# Designing a Minibinder Against an Archaeal Transcriptional Regulator

The target is a transcriptional regulator from Archaea; the sequence shown may be one domain of it.

Target sequence: MDGANNGKMQEERYAIDERRQVVDKILNALADKYNRLILTSTIDEPKSALQISKEHGIPASTVYRKLHMLEKDGLIKVDGSVIDNGKRYYLYKSNIKAINIIFTMNTLKVDVILNKDMKRSAYW

Starting minibinder, 65 residues, the first parent sequence: MKLVYENITSDNLIELLQYLMKKFDNINFKVFLDLEGDSNSITVENFESEEDYEEIKRYYEKLVQ

Backbone model:
Amino acid sequence: MDGANNGKMQEERYAIDERRQVVDKILNALADKYNRLILTSTIDEPKSALQISKEHGIPASTVYRKLHMLEKDGLIKVDGSVIDNGKRYYLYKSNIKAINIIFTMNTLKVDVILNKDMKRSAYW
Amino acid sequence: MKLVYENITSDNLIELLQYLMKKFDNINFKVFLDLEGDSNSITVENFESEEDYEEIKRYYEKLVQ
């Protein structure tokens, strides 16, 4: 009786652990105040790393590192570029404005919300 | 039983969530995290015991002091 459920419970435990890792990754990214500042400042308009650095007093090297990791995690994207004195500067825009997370033993649901998109309709 | 916290800071919400994820295996939560800052909320439910409910409640109370 007890032995028949061990393999099933272990598979359910692994699935729960994977869902926990997704939530942990999101939380680790958003726990960093520079990450949140970069994301919030690029919700309404795309900005270059130098523009973000200047506006918020963050060292440019730090902004580039944070942008690299945020882009790797899918939280920000390149959304254009500008030419200034013959040099190309990429513009970054947050993919997210807000996050809904519903976490249960059997379900992980994560919804991201952007200003320009119909995220109200994706609420559910 | 459920715990509902609204209008909490992003720092407190994230710290509470990280605590919940670390300490409890079978807990449910529903979170709205607003990056622009003032609409953050969390609902916590499916406590295994009243002791877990009270522990989480005490943790949050210390966190927001």

Every structure and every outcome below is computed by a structure prediction model; no assay has measured any of this binding.

## Helix 1 and the start of strand 2

The first variant makes two edits in the binder's helix 1: D to Q at position 11 and M to E at position 21. Together they give what is likely a poorer binder than the parent sequence, which therefore stays in place. In the parent, the binder's D11 forms salt bridges with the target's K33 and R36, while M21 packs against the target's R20 and V23 and makes a backbone hydrogen bond to R20. Q11 keeps only slight contact with K33 and R36. E21 gains a salt bridge with R20 but gives up the packing on V23 and brings its negative charge near the target's D24. A plausible reason for the drop is the lost charge pairing at position 11, but the edits came together, so neither can be blamed alone.

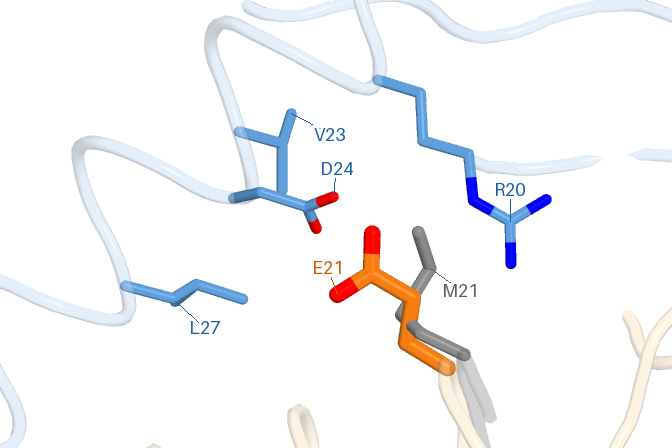
Close-up of M to E at binder position 21, with the old side chain in gray, the new one in orange, and the target's R20, V23, D24 and L27 in blue. Only one of the repeated predictions is pictured each time, with dashes for its possible hydrogen bonds; a bond that most other predictions lack is treated as absent in the text.

The next variant pairs D to R at position 11, in helix 1, with F to E at position 29, near the start of strand 2. For this double variant, the predicted strength of binding shrinks sharply, and the parent sequence is kept. In the parent, F29 packs on the target's F103 and pairs with it backbone to backbone, as neighboring strands do. With both edits in place, the model no longer settles on a reliable bound arrangement, so there are no new contacts to read. Charge offers one likely reason: R11 would set a positive side chain where the target already presents K33 and R36. E29 may matter as much, since it replaces an aromatic residue with a charged one, and the pair cannot separate the two.

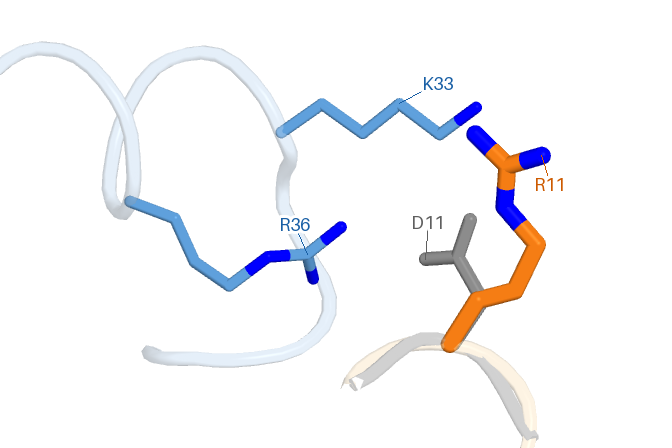
Close-up of D to R at binder position 11, with the variant laid onto the earlier design's pose and the target's K33 and R36 shown.

## The two ends of the strand: positions 21, 25 and 35

The loop between helix 1 and strand 2 contains D25. In the model, D to P at position 25 renders the binder neither more nor less sticky toward the target, and the parent sequence stands. D25 makes only faint contact with the target's R20, and P25 does the same. With so little touching the target before or after, an unchanged prediction is easy to accept.

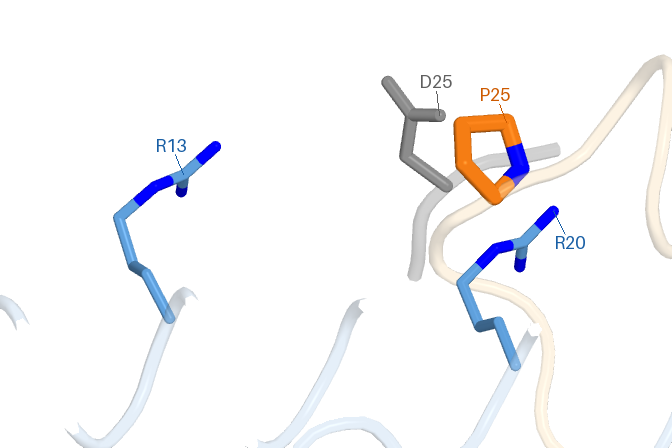
Close-up of D to P at binder position 25, with the target's R13 and R20 shown.

At the other end of strand 2, L35 begins the loop that follows. Should the binder carry L to M at position 35, its affinity for the target is expected to hold steady, so the parent sequence is retained. L35 packs on the target's L39, I96 and K97, and its backbone pairs with that of K97. M35 keeps all of this, adds packing on L30, and makes a backbone hydrogen bond to T40. The likely reason for the level result is that one flexible, nonpolar side chain has replaced another of similar size.

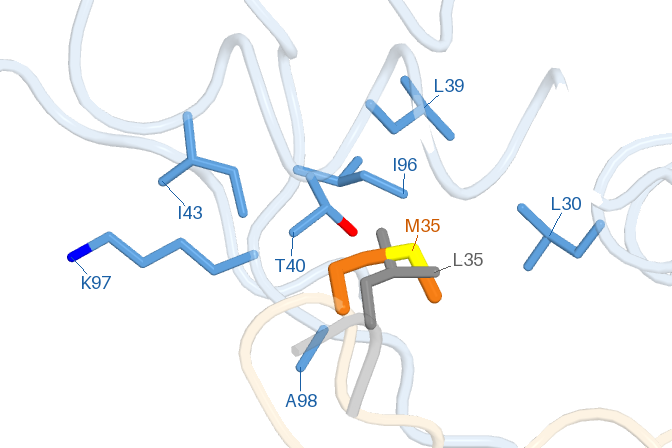
Close-up of L to M at binder position 35, with the target's L30, L39, T40, I43, I96, K97 and A98 shown.

Back in helix 1, the next edit is M to Y at position 21. This variant looks, by prediction, like a worse binder than the parent sequence, which remains the one to beat. On paper Y21 does more than M21: it keeps the backbone hydrogen bond to R20 and the packing on R20 and V23, adds a side-chain hydrogen bond to R20's backbone, and also packs on D24 and F103. The contacts do not explain the drop. The lesson is a general one: a longer contact list need not mean a better predicted binder.

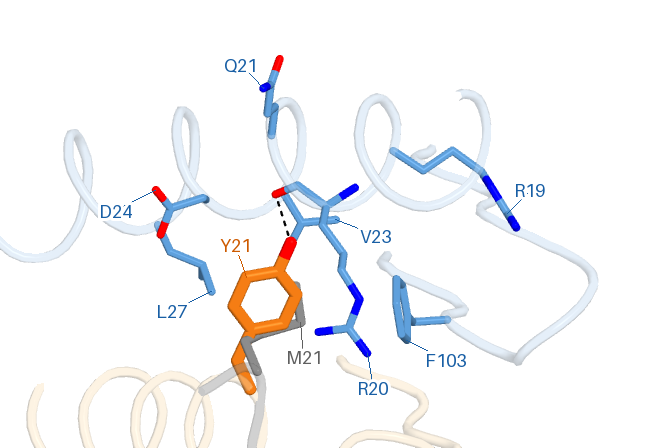
Close-up of M to Y at binder position 21, with the target's R19, R20, Q21, V23, D24, L27 and F103 shown.

The same position can be tested by trimming. M to A at position 21 is likely to make a poorer binder than the parent sequence, so M21 stays. A21 holds no lasting contact with the target: the packing on R20 and V23 goes, and so does the backbone hydrogen bond to R20. Size is the natural inference, since alanine's short side chain leaves little to reach the target with.

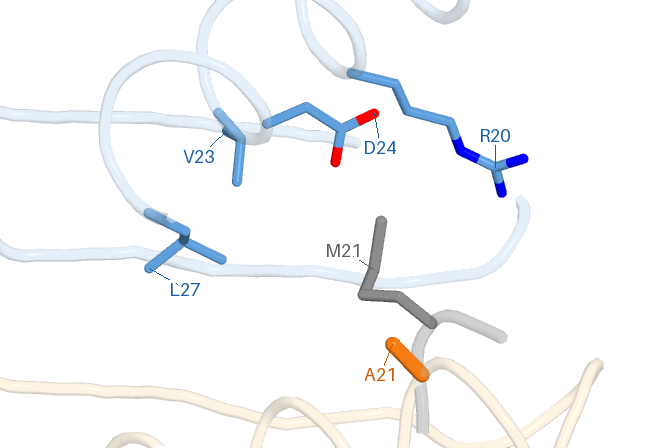
Close-up of M to A at binder position 21, with the target's R20, V23, D24 and L27 shown.

Position 35 comes up again, this time with L to Y. For this variant, the predicted strength of binding shrinks severely, and the parent sequence holds. The model loses its reliable picture of the complex, so the packing on L39, I96 and K97 can no longer be counted on. One tentative reason is polarity: tyrosine carries a hydroxyl group into a place where leucine offered only hydrocarbon.

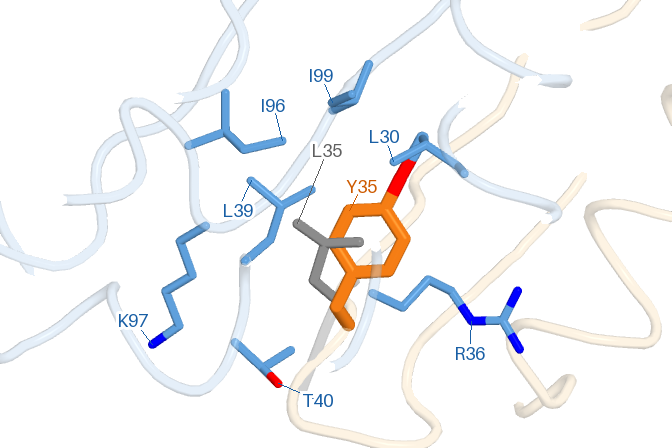
Close-up of L to Y at binder position 35, with the target's L30, R36, L39, T40, I96, K97 and I99 shown.

Then comes L to R at the same position. In the model, this edit renders the binder far less sticky toward the target, and the parent sequence is unchanged. Again no dependable bound arrangement emerges. Here the inference is simpler: arginine puts a positive charge among nonpolar neighbors such as L39 and I96, and close to the target's own positive K97.

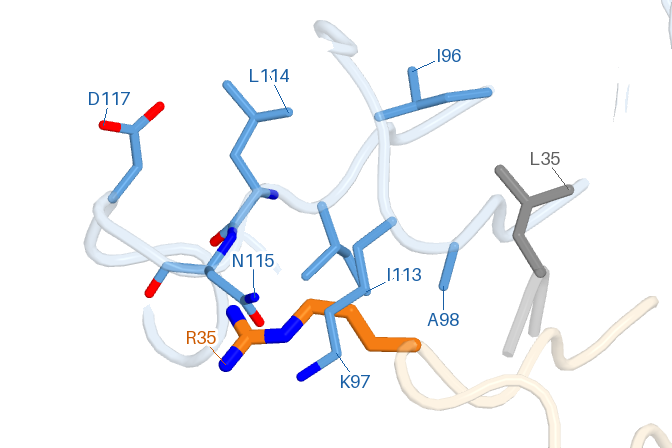
Close-up of L to R at binder position 35, with the variant laid onto the earlier design's pose and the target's I96, K97, A98, I113, L114, N115 and D117 shown.

## Along strand 2 and its neighbors

The next variant changes both ends of the strand: F to L at position 29 and D to Y at position 34. Should the binder carry this pair, its affinity for the target is expected to fall, and the parent sequence is kept. L29 still pairs with F103 through the backbone and still packs on it. Y34 packs on the target's A98, where D34 had only grazed K97 and A98. One possible reason is that leucine gives up the aromatic face that F29 offers to F103, but D34Y was present too, so this remains a guess.

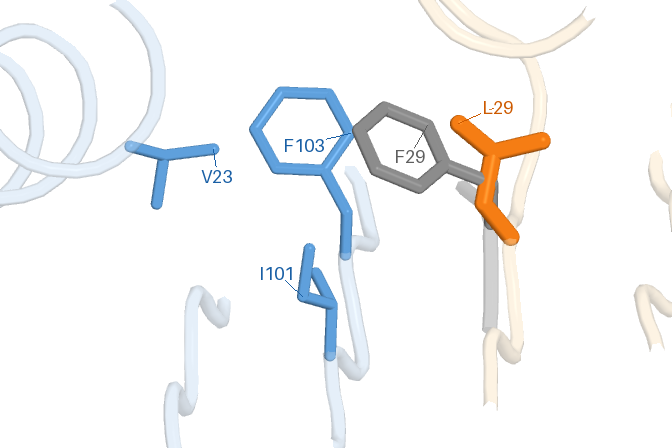
Close-up of F to L at binder position 29, with the target's V23, I101 and F103 shown.

One residue along from F29, the edit is K to V at position 30. This variant looks, by prediction, like neither a better nor a worse binder than the parent sequence, which stays. K30 packs on the target's I102, and V30 does too. The contact seems to need only some hydrocarbon, which both side chains can supply.

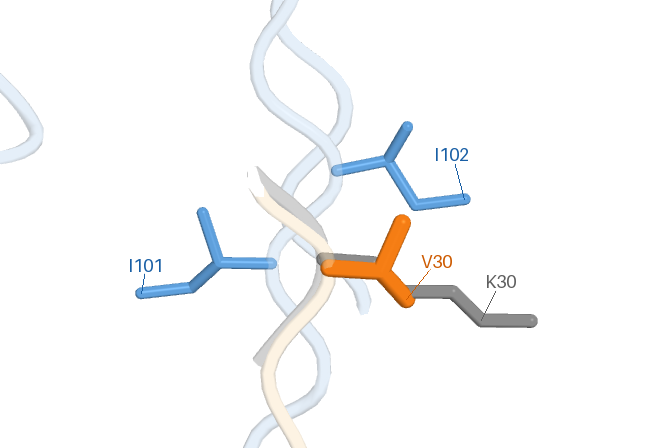
Close-up of K to V at binder position 30, with the target's I101 and I102 shown.

Another double variant joins M to D at position 21 with I to A at position 27, in the loop before the strand. It is likely a poorer binder than the parent sequence, so neither edit is kept. D21 forms a salt bridge with R20, but loses the backbone hydrogen bond to R20 and the packing on V23, and lies near the like-charged D24. Position 27 makes only light contact with F103 before and after. The lost nonpolar packing at position 21 is a reasonable suspect, though the pairing leaves it unproven.

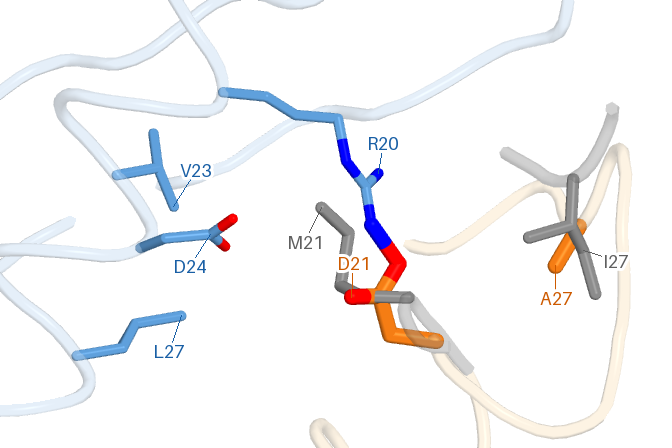
Close-up of M to D at binder position 21 and I to A at position 27, with the target's R20, V23, D24 and L27 shown.

Next, S to K at position 10, near the start of helix 1, is combined with V to Y at position 31, in the middle of strand 2. For this variant, the predicted strength of binding shrinks, and the parent sequence remains. S10 packs on the target's R36, whereas K10 hardly meets it, as might be expected of two positive side chains. Y31 keeps the backbone pairing with I101 that V31 makes, and adds packing on that residue. Which edit costs more cannot be told.

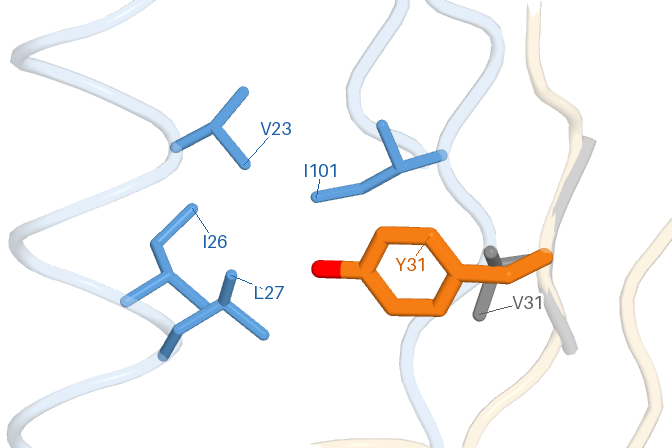
Close-up of V to Y at binder position 31, with the target's V23, I26, L27 and I101 shown.

The loop before the strand also holds N26, and the edit here is N to S. In the model, it renders the binder no more or less sticky toward the target, so the parent sequence continues. S26 packs on the target's M105, which N26 only brushes. That small gain does not register in the prediction.

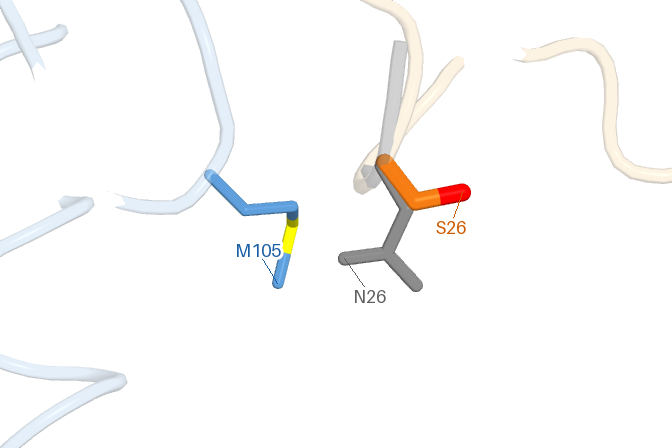
Close-up of N to S at binder position 26, with the target's M105 shown.

## The helix core and the middle of the strand

I14 faces the target from the middle of helix 1. Should the binder carry I to G at position 14, its affinity for the target is expected to fall steeply, and the parent sequence stays. I14 packs on the target's L30 and A31; G14 leaves only a trace of contact with A31. M21 picks up packing on D24, which does not make up for it. The likely reason is plain: glycine has no side chain to fill the space isoleucine occupied.

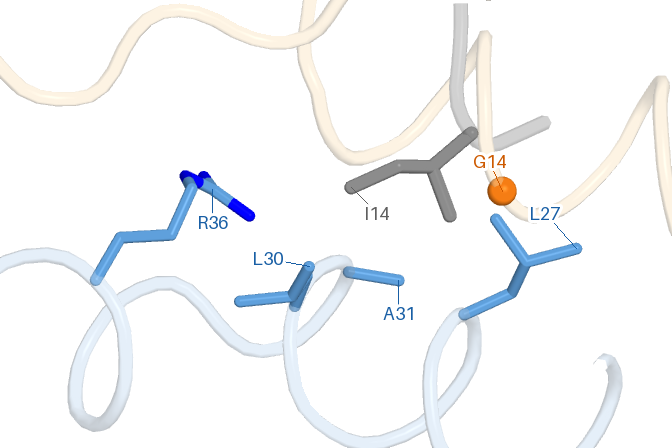
Close-up of I to G at binder position 14, with the target's L27, L30, A31 and R36 shown.

In mid-strand, the edit is V to A at position 31. This variant looks, by prediction, like a better binder than the parent sequence, and it becomes the new parent. The backbone pairing with I101 is preserved. Elsewhere, F29 gains packing on I101 while S10 loses its packing on R36. These shifts are too small and too mixed to explain the improvement.

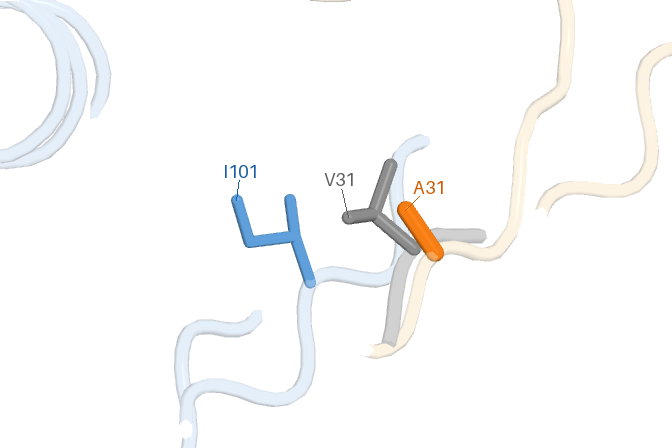
Close-up of V to A at binder position 31, with the target's I101 shown.

On this new parent, two helix 1 edits are made together: D to E at position 11 and Q to L at position 18. The result is likely on par with the parent sequence, so A31 is kept and these two edits are not. E11 keeps the negative charge but only skims R36, without the salt bridges of D11. L18 still packs on the target's L27 but loses the hydrogen bond Q18 made to the target's N28. I14 gains packing on L27 and gives up R36, and F29 lets go of I101. Gains and losses may roughly cancel, though the contacts cannot show that they do.

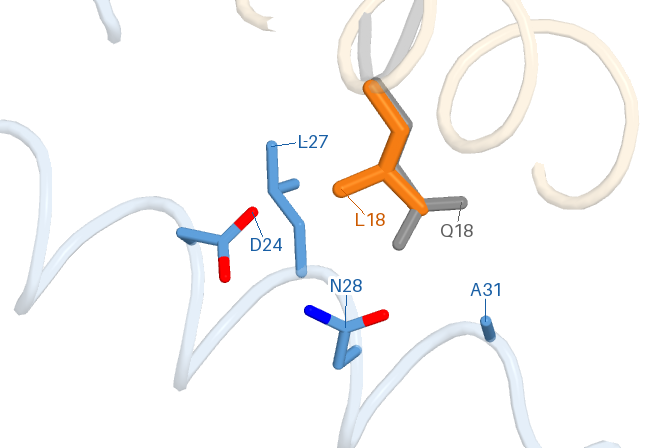
Close-up of Q to L at binder position 18, with the target's D24, L27, N28 and A31 shown.

Position 30 is then tested with K to E. For this variant, the predicted strength of binding persists, and the parent sequence is unchanged. E30 still packs on I102 and adds a hydrogen bond to the target's N100. In helix 1, S10 regains packing on R36 and I14 gains L27. Even a reversal of charge makes no predicted difference here, which suggests that the side chain's charge counts for little at this position.

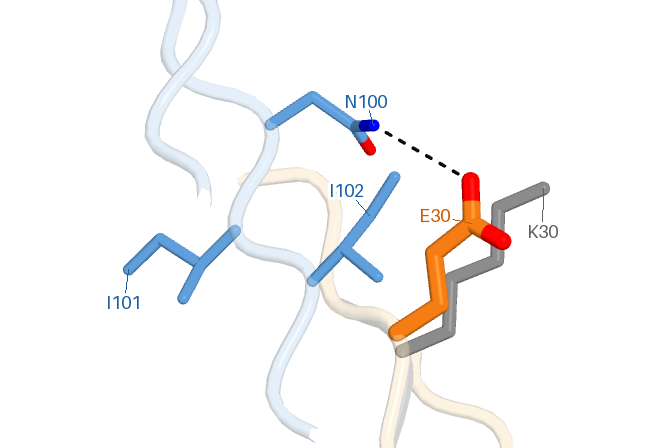
Close-up of K to E at binder position 30, with the target's N100, I101 and I102 shown.

The next variant combines A to I at position 31 with L to F at position 35. In the model, the pair renders the binder stickier toward the target, and it becomes the new parent. I31 keeps the backbone pairing with I101 and now packs on it as well. F35 keeps its backbone hydrogen bonds to T40 and K97 and its packing on L39, I96 and K97; it gives up I43 and adds L30, R36 and A98. Farther off, D11 packs on K33, N26 forms a hydrogen bond to R13, and F29 packs on V23, while I14 loses L30 and R36 and Q18 loses L27. The broader nonpolar contact at the two edited positions is a fair inference for the gain, but how it divides between them is unknown.

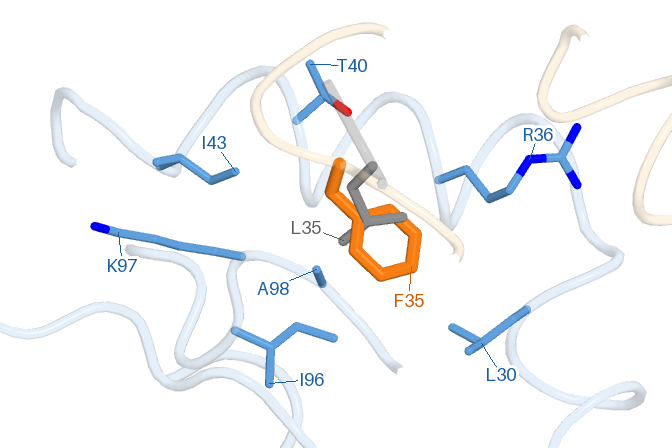
Close-up of L to F at binder position 35, with the target's L30, R36, T40, I43, I96, K97 and A98 shown.

That variant is the best design overall, and its predicted binding is far better than that of the starting minibinder. It differs from the start at two positions, with I at 31 and F at 35.

Final sequence: MKLVYENITSDNLIELLQYLMKKFDNINFKIFLDFEGDSNSITVENFESEEDYEEIKRYYEKLVQ

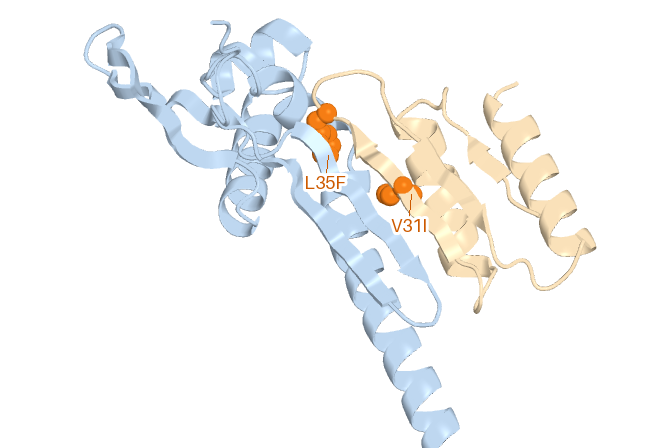
The whole final complex, with the target in pale blue, the binder in pale orange, and the side chains that differ from the start as orange spheres.

## What this target wants from a binder

The predictions favor a binder that lays one helix and one strand against the target, with nonpolar side chains at the center and negative charge where the target is positive.

In the helix, position 14 wants a bulky nonpolar side chain against L30 and A31; glycine there is very costly. Position 21 favors methionine beside R20 and V23. Alanine and tyrosine each do worse alone, and the acidic residues do worse in pairs with other edits. Position 11 suits aspartate, which faces K33 and R36. Glutamate is tolerated alongside a second edit, while glutamine and arginine appear only in weaker pairs, so the advice to avoid positive charge there rests on chemistry as much as on evidence.

Along the strand, the backbone pairing with I99, I101 and F103 is worth preserving. Position 29 probably wants phenylalanine against F103, though its replacements were tested only in pairs. Position 31 improves from valine to alanine, and again when isoleucine arrives together with F35, so no simple rule about size holds. Position 30 accepts lysine, valine or glutamate, which leaves it free for other design goals.

Position 35 is the most exacting. It wants a purely nonpolar side chain: leucine and methionine are predicted to be equivalent, phenylalanine belongs to the best pair, and tyrosine and arginine are both predicted to be severely harmful. Positions 25 and 26, in the loop before the strand, tolerate the single changes tried.